Engineer: The target is a DUF4839 domain-containing protein from Streptomyces.

Target sequence: MITAQNSPEFAALLKAAPCGEANVNFATEHEGQTVAFDGSIRHMAAHADDQTRYDFLLGPGDKGPQTTDGPNFKYEDVNTGNLHLTGKEVPATIAVGDEFRFIAEVIEFNTAQCLFRLAPVSTETR

Starting nanobody, numbered sequentially rather than by an antibody scheme: QVQLQESGGGLVQPGGSLRLSCAASGTISKDSMVGWYRQAPGKERELVASINIFDFPQYAESVEGRFTISRDNVKNTLYLQMNSLKPEDTAMYYCRDYGTKSWGQGTQVTVSS

The predicted pose of the binder on its target:
Amino acid sequence: MITAQNSPEFAALLKAAPCGEANVNFATEHEGQTVAFDGSIRHMAAHADDQTRYDFLLGPGDKGPQTTDGPNFKYEDVNTGNLHLTGKEVPATIAVGDEFRFIAEVIEFNTAQCLFRLAPVSTETR
Amino acid sequence: QVQLQESGGGLVQPGGSLRLSCAASGTISKDSMVGWYRQAPGKERELVASINIFDFPQYAESVEGRFTISRDNVKNTLYLQMNSLKPEDTAMYYCRDYGTKSWGQGTQVTVSS
Repeated sequence: MITAQNSPEFAALLKAAPCGEANVNFATEHEGQTVAFDGSIRHMAAHADDQTRYDFLLGPGDKGPQTTDGPNFKYEDVNTGNLHLTGKEVPATIAVGDEFRFIAEVIEFNTAQCLFRLAPVSTETR
Repeated sequence: QVQLQESGGGLVQPGGSLRLSCAASGTISKDSMVGWYRQAPGKERELVASINIFDFPQYAESVEGRFTISRDNVKNTLYLQMNSLKPEDTAMYYCRDYGTKSWGQGTQVTVSS
């Protein structure tokens, strides 16, 4: 499991602009590997017309949804069960601005959208 | 190929406002990130503001609250409204469409008394 503490490369990615070689290189080198980071939900939208499925944007740290610091991570087409919420005092609902430790699998970086696609593994309260 | 042309730069006093425009020769991508960068002399080009595919704007910390990015998909134009301008905002400003990997030629903004 890759973290900012054990990977200088990942630590640098979390501080990089949302689009560039750092994103492409990390996604290519680490496809299928698991990362963990502290972050927040920047955006939620229903996936297509299905109100039980969501697209999430996640970002590292707590700088709010409108910063260009760090990647825009994306969960695509997931329900809240896919997040596997764990920890103390798990919230009944999830909203923009909520802060968690995200554990996720590296899928790909979309260079046109500048979105770093991840698949959720677990989501821990902090 | 989509070409981008920035306009609206100029000389302005501190505290003033400018509105930059980025006209595309074709359609600005709706399925891509688009944004504004700036480059001051002797510095690296830096991201100032962007809009992602969810029409969700993001800003560099140095400009948040003062700058507003927007786009008009009918006119194929990206805008940057720049308020409360400071001397440190002096730079060449470029727009970019990541779907076509296009850059504009740039428009100079100079903030000086």

All structures and binding effects here come from computation, not measurement.

What happens in the first trial, S32K+I53M?

Analyst: The binder's S32, in CDR1, rests on target A112, and its I53, in CDR2, lies against target Q113 and L115. Computed binding goes down sharply, and no reliable binding pose emerges. Longer side chains may not fit here, but either substitution could be responsible.

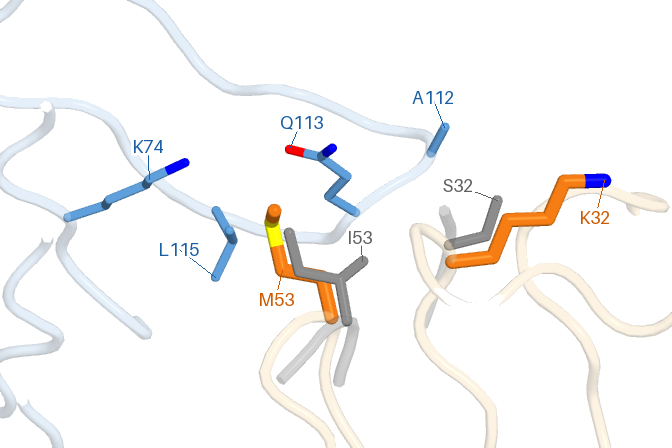
S32K+I53M near target K74, A112, Q113 and L115, with old side chains in gray, new ones in orange and target residues in blue. The close-ups each come from a single predicted structure, whose polar contacts are dashed; a bond that most other predictions lack is treated as absent in the text.

Engineer: How about S50N+G99S?

Analyst: S50 in CDR2 only grazes target T68, and G99 in CDR3 grazes target A112. Computed binding goes far down, again without a dependable pose. Both substitutions add bulk, so crowding is possible, though their effects cannot be separated.

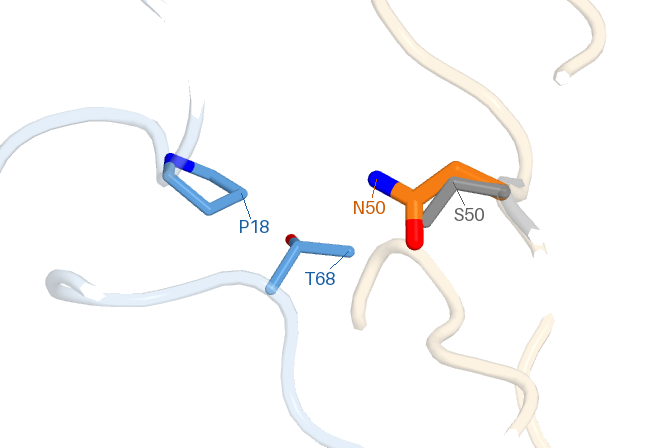
S50N with target P18 and T68.

Engineer: And D31L+F56Y?

Analyst: D31 in CDR1 brushes target Q113, while F56 in CDR2 sits on target P65. The pair sends computed binding steeply down and leaves the nanobody's placement uncertain, so no new contacts can point to a cause. The starting design remains the current lead.

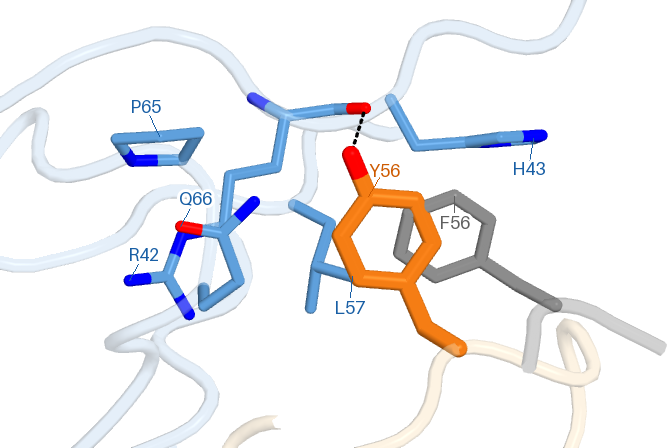
F56Y among target R42, H43, L57, P65 and Q66.

Engineer: What does F54L do alone?

Analyst: This CDR2 ring covers the target's strand residues H43, D55 and L57. With leucine, computed binding goes down. It keeps H43 and L57 but loses D55. The binder's F56 gains target R42, while its Q58 loses a hydrogen bond to the backbone of target P65. A broad, flat ring probably covers this surface better than a branched chain.

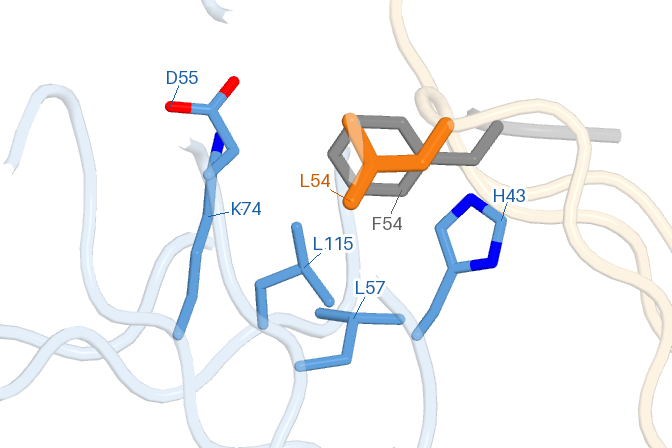
F54L with target H43, D55, L57, K74 and L115.

Engineer: Next is P57R, also in CDR2.

Analyst: The proline makes only glancing contact with target Q66. Computed binding goes up, and P57R enters the current lead. Arginine hardly touches Q66 either, but its neighbors shift: F54 trades target L57 for K74, F56 gains target R42, and Q58 loses its bond to the target's P65 backbone. Removing proline's backbone constraint may let the loop settle differently.

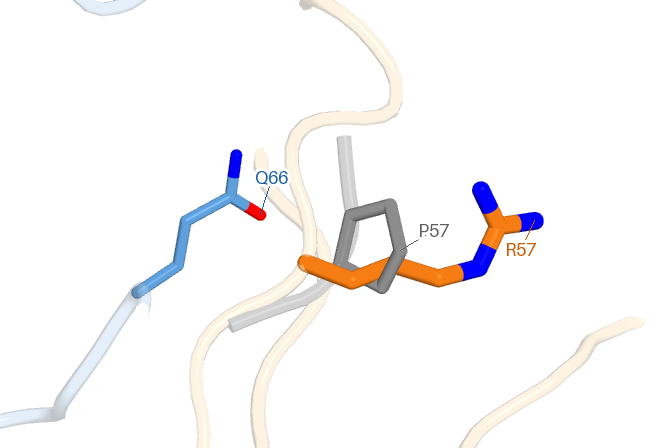
P57R beside target Q66.

Engineer: On that design, what about F54G?

Analyst: F54 now lies against target H43, D55 and K74. Computed binding goes down a long way. Glycine retains just a trace of contact with H43. Together with the leucine result, this suggests that the less of this patch the binder covers, the more it loses.

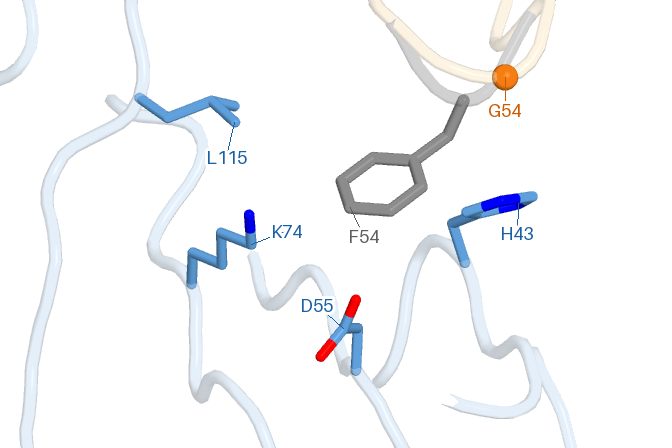
F54G with target H43, D55, K74 and L115.

Engineer: How does F56I fare?

Analyst: In the current lead, F56 contacts target R42, L57 and Q66. Computed binding stays about level, so the substitution is not kept. Isoleucine touches target H43 instead, and F54 loses target D55. Meanwhile, the binder's Q58 and A60 gain backbone-mediated hydrogen bonds with target P65 and T68, respectively. These changes may offset one another, and a ring appears optional at 56.

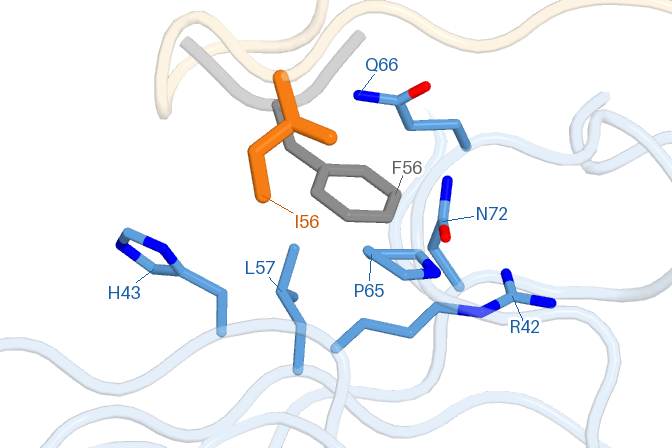
F56I among target R42, H43, L57, P65, Q66 and N72.

Engineer: What about F56Y+K101E?

Analyst: F56 still rests on target R42, L57 and Q66, while K101 in CDR3 has no lasting contact with the target. Up goes computed binding, and both substitutions join the current lead. Tyrosine keeps the same three partners, and glutamate stays clear of the target. The added hydroxyl or the reversed charge might help, but the contacts do not say which.

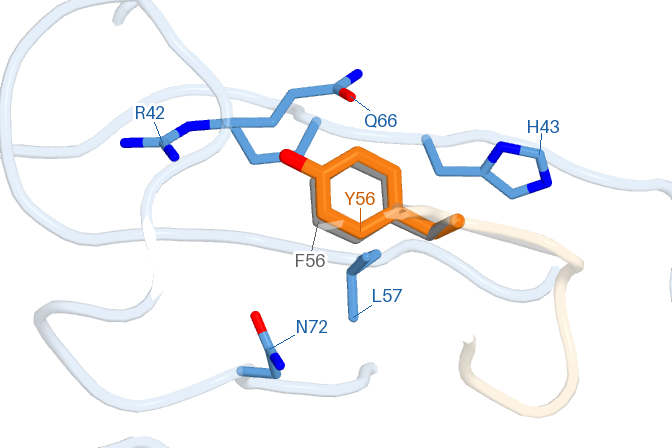
F56Y with target R42, H43, L57, Q66 and N72.

Engineer: Does I53L make a difference?

Analyst: I53 leans on target Q113 and L115. The swap takes computed binding down. Leucine holds Q113 but loses L115. Since the two side chains are the same size, shape is the likely issue: branching next to the backbone may position isoleucine against the hydrophobic L115.

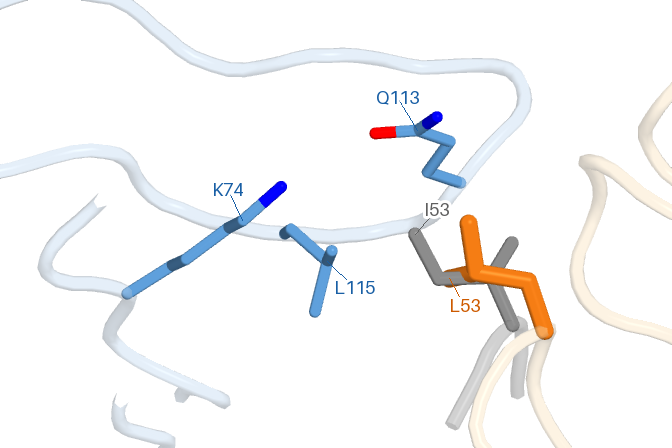
I53L near target K74, Q113 and L115.

Engineer: And Y56R?

Analyst: Y56 spans target R42, L57 and Q66. Computed binding goes down heavily, with no trustworthy pose. A positive charge beside R42 could be repelled, and arginine may be a poor partner for the nonpolar L57.

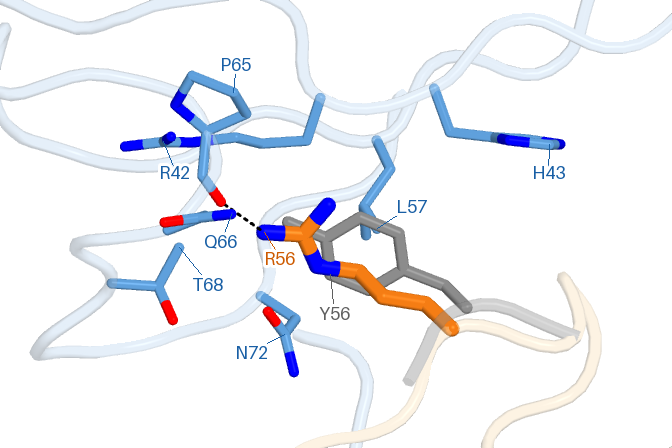
Y56R among target R42, H43, L57, P65, Q66, T68 and N72.

Engineer: What comes of D31S?

Analyst: D31 still only skims target Q113. Computed binding goes down by a wide margin. Serine skims Q113 too, but contacts change elsewhere. The binder's L47 loses target T68, and its Q58 and Y59 lose target Q66, including a backbone hydrogen bond. Binder M33, Y56 and Q58 gain contacts with target C19, R42 and P18, respectively.

The local contact does not explain the drop. Aspartate may support CDR1's shape or supply a useful charge. That would also fit D31L+F56Y, especially as Y56 is tolerated in the current lead.

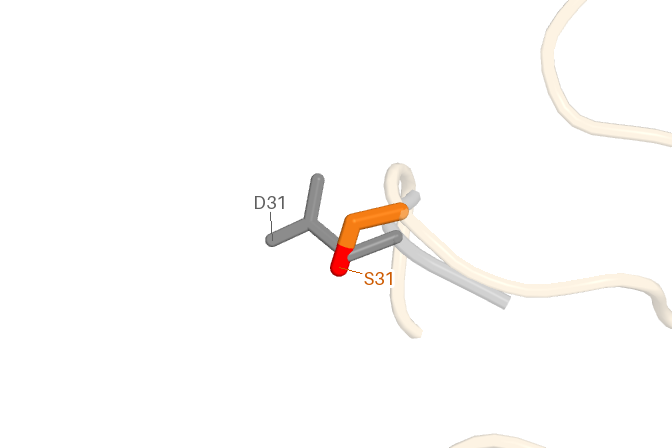
D31S, with no target residue near enough to be drawn.

Engineer: Then there is N52I.

Analyst: N52 in CDR2 lightly touches target L57 and L115. Here computed binding goes up, so N52I is carried forward. Isoleucine settles against target N72, while M33 gains target C19 and F54 trades target K74 for A45. The binder's S32 and I53 let go of target A112 and Q113, respectively. A nonpolar side chain may suit this partly hydrophobic surface better than an amide, although the wider rearrangement could also contribute.

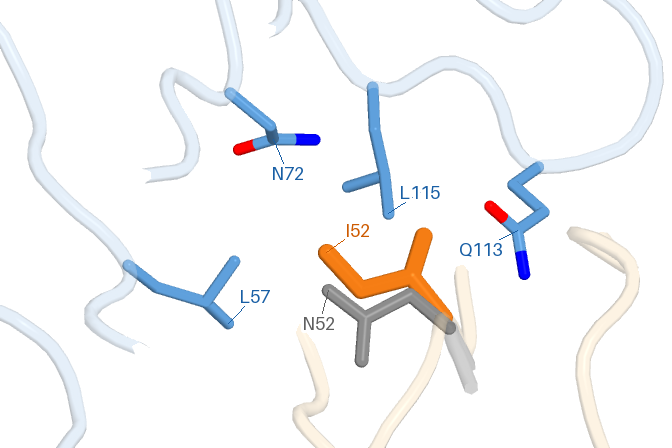
N52I with target L57, N72, Q113 and L115.

Engineer: What does Y98L do in CDR3?

Analyst: The tyrosine lies across target C19, A112 and C114. Computed binding is essentially unchanged, and the current lead stands. Leucine keeps C19 and A112, suggesting that this position's contact with C114 is dispensable.

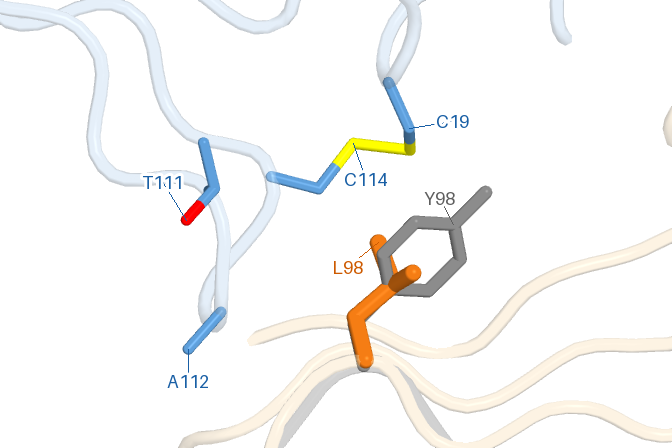
Y98L beside target C19, T111, A112 and C114.

Engineer: And Y98T?

Analyst: This replaces the same tyrosine, with the same three partners. Computed binding holds roughly steady, so Y98 stays. Threonine loses both cysteines but touches target A112 and hydrogen-bonds to its backbone. That bond may compensate, or the position may simply be permissive.

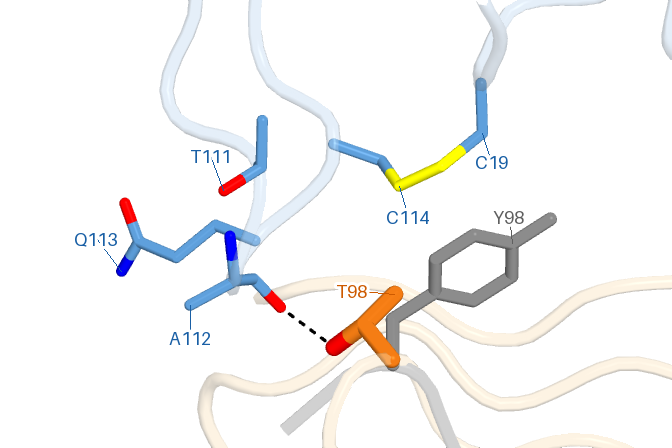
Y98T with target C19, T111, A112, Q113 and C114.

Engineer: How about Y56D?

Analyst: Y56 still covers target R42, L57 and Q66. With aspartate, computed binding goes down. It touches L57 and hydrogen-bonds to Q66 but loses R42, despite their opposite charges. The binder's I52 gains target L57, while Q58 loses its bond to the target's T67 backbone. Given the other variants, this spot seems to prefer a sizable uncharged side chain to either charge.

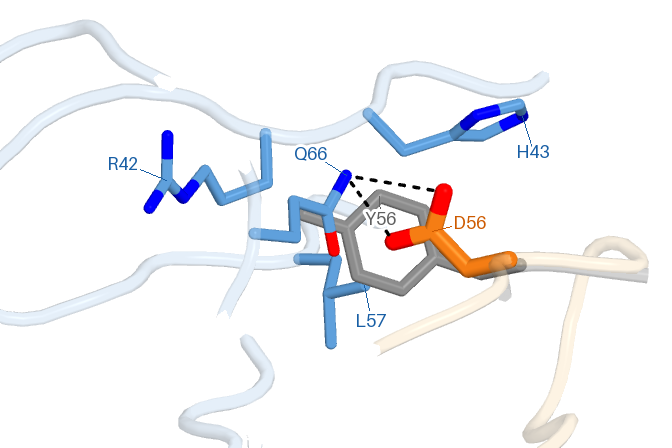
Y56D with target R42, H43, L57 and Q66.

Engineer: What happens with M33Q?

Analyst: M33 in CDR1 nestles against target C19 and C114 and shares a backbone hydrogen bond with target A112. The substitution brings computed binding down. Glutamine keeps all three contacts, so the explanation is probably chemical: a polar amide pays more to shed water beside the cysteines than methionine does.

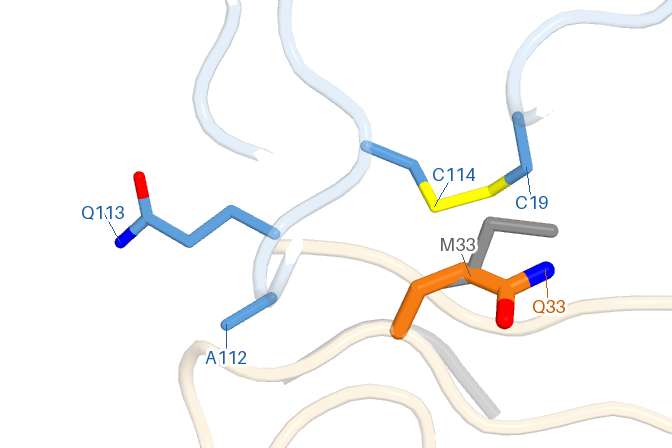
M33Q near target C19, A112, Q113 and C114.

Engineer: Which design comes out best overall?

Analyst: The one carrying N52I+F56Y+P57R+K101E. Its computed binding is far above the start's, and its interface is confidently predicted.

Final sequence: QVQLQESGGGLVQPGGSLRLSCAASGTISKDSMVGWYRQAPGKERELVASIIIFDYRQYAESVEGRFTISRDNVKNTLYLQMNSLKPEDTAMYYCRDYGTESWGQGTQVTVSS

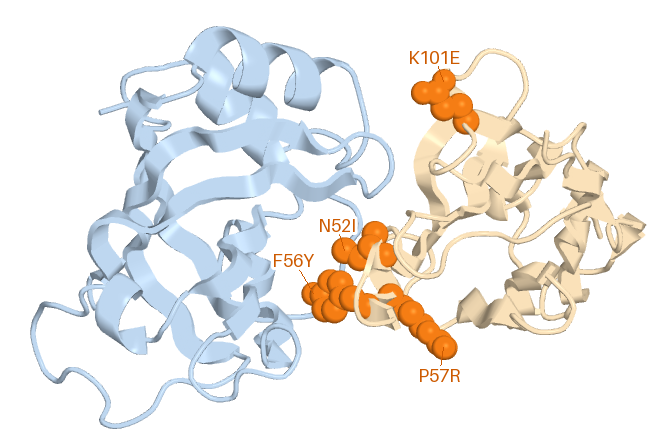
The whole final complex, with the target in pale blue, the binder in pale orange and side chains that differ from the start as orange spheres.

Engineer: So what does this target want from a binder?

Analyst: The predictions favor a largely hydrophobic CDR2 face. That means a ring at binder position 54 over target H43, A45, D55 and L57, and isoleucines at 52 and 53 against target N72 and L115. Position 56 suits a bulky uncharged residue near target R42, L57 and Q66, and arginine does better than proline at 57. In CDR1, they favor keeping D31, along with the nonpolar M33 against the target's cysteines. Position 98 accepts tyrosine, leucine or threonine.

The modelled interface also relies on the binder's Q58, Y59 and A60 hydrogen-bonding along the target's Q66–T68 loop, Q58 bonding to target N72, and framework L47 resting on target P18 and T68. None of those binder positions is varied here, nor is E61, which sits near the like charge of target D69.

The predictions argue against shrinking 54, charging 56, moving the branch at 53, making 33 polar, or replacing D31 just because it makes so little contact.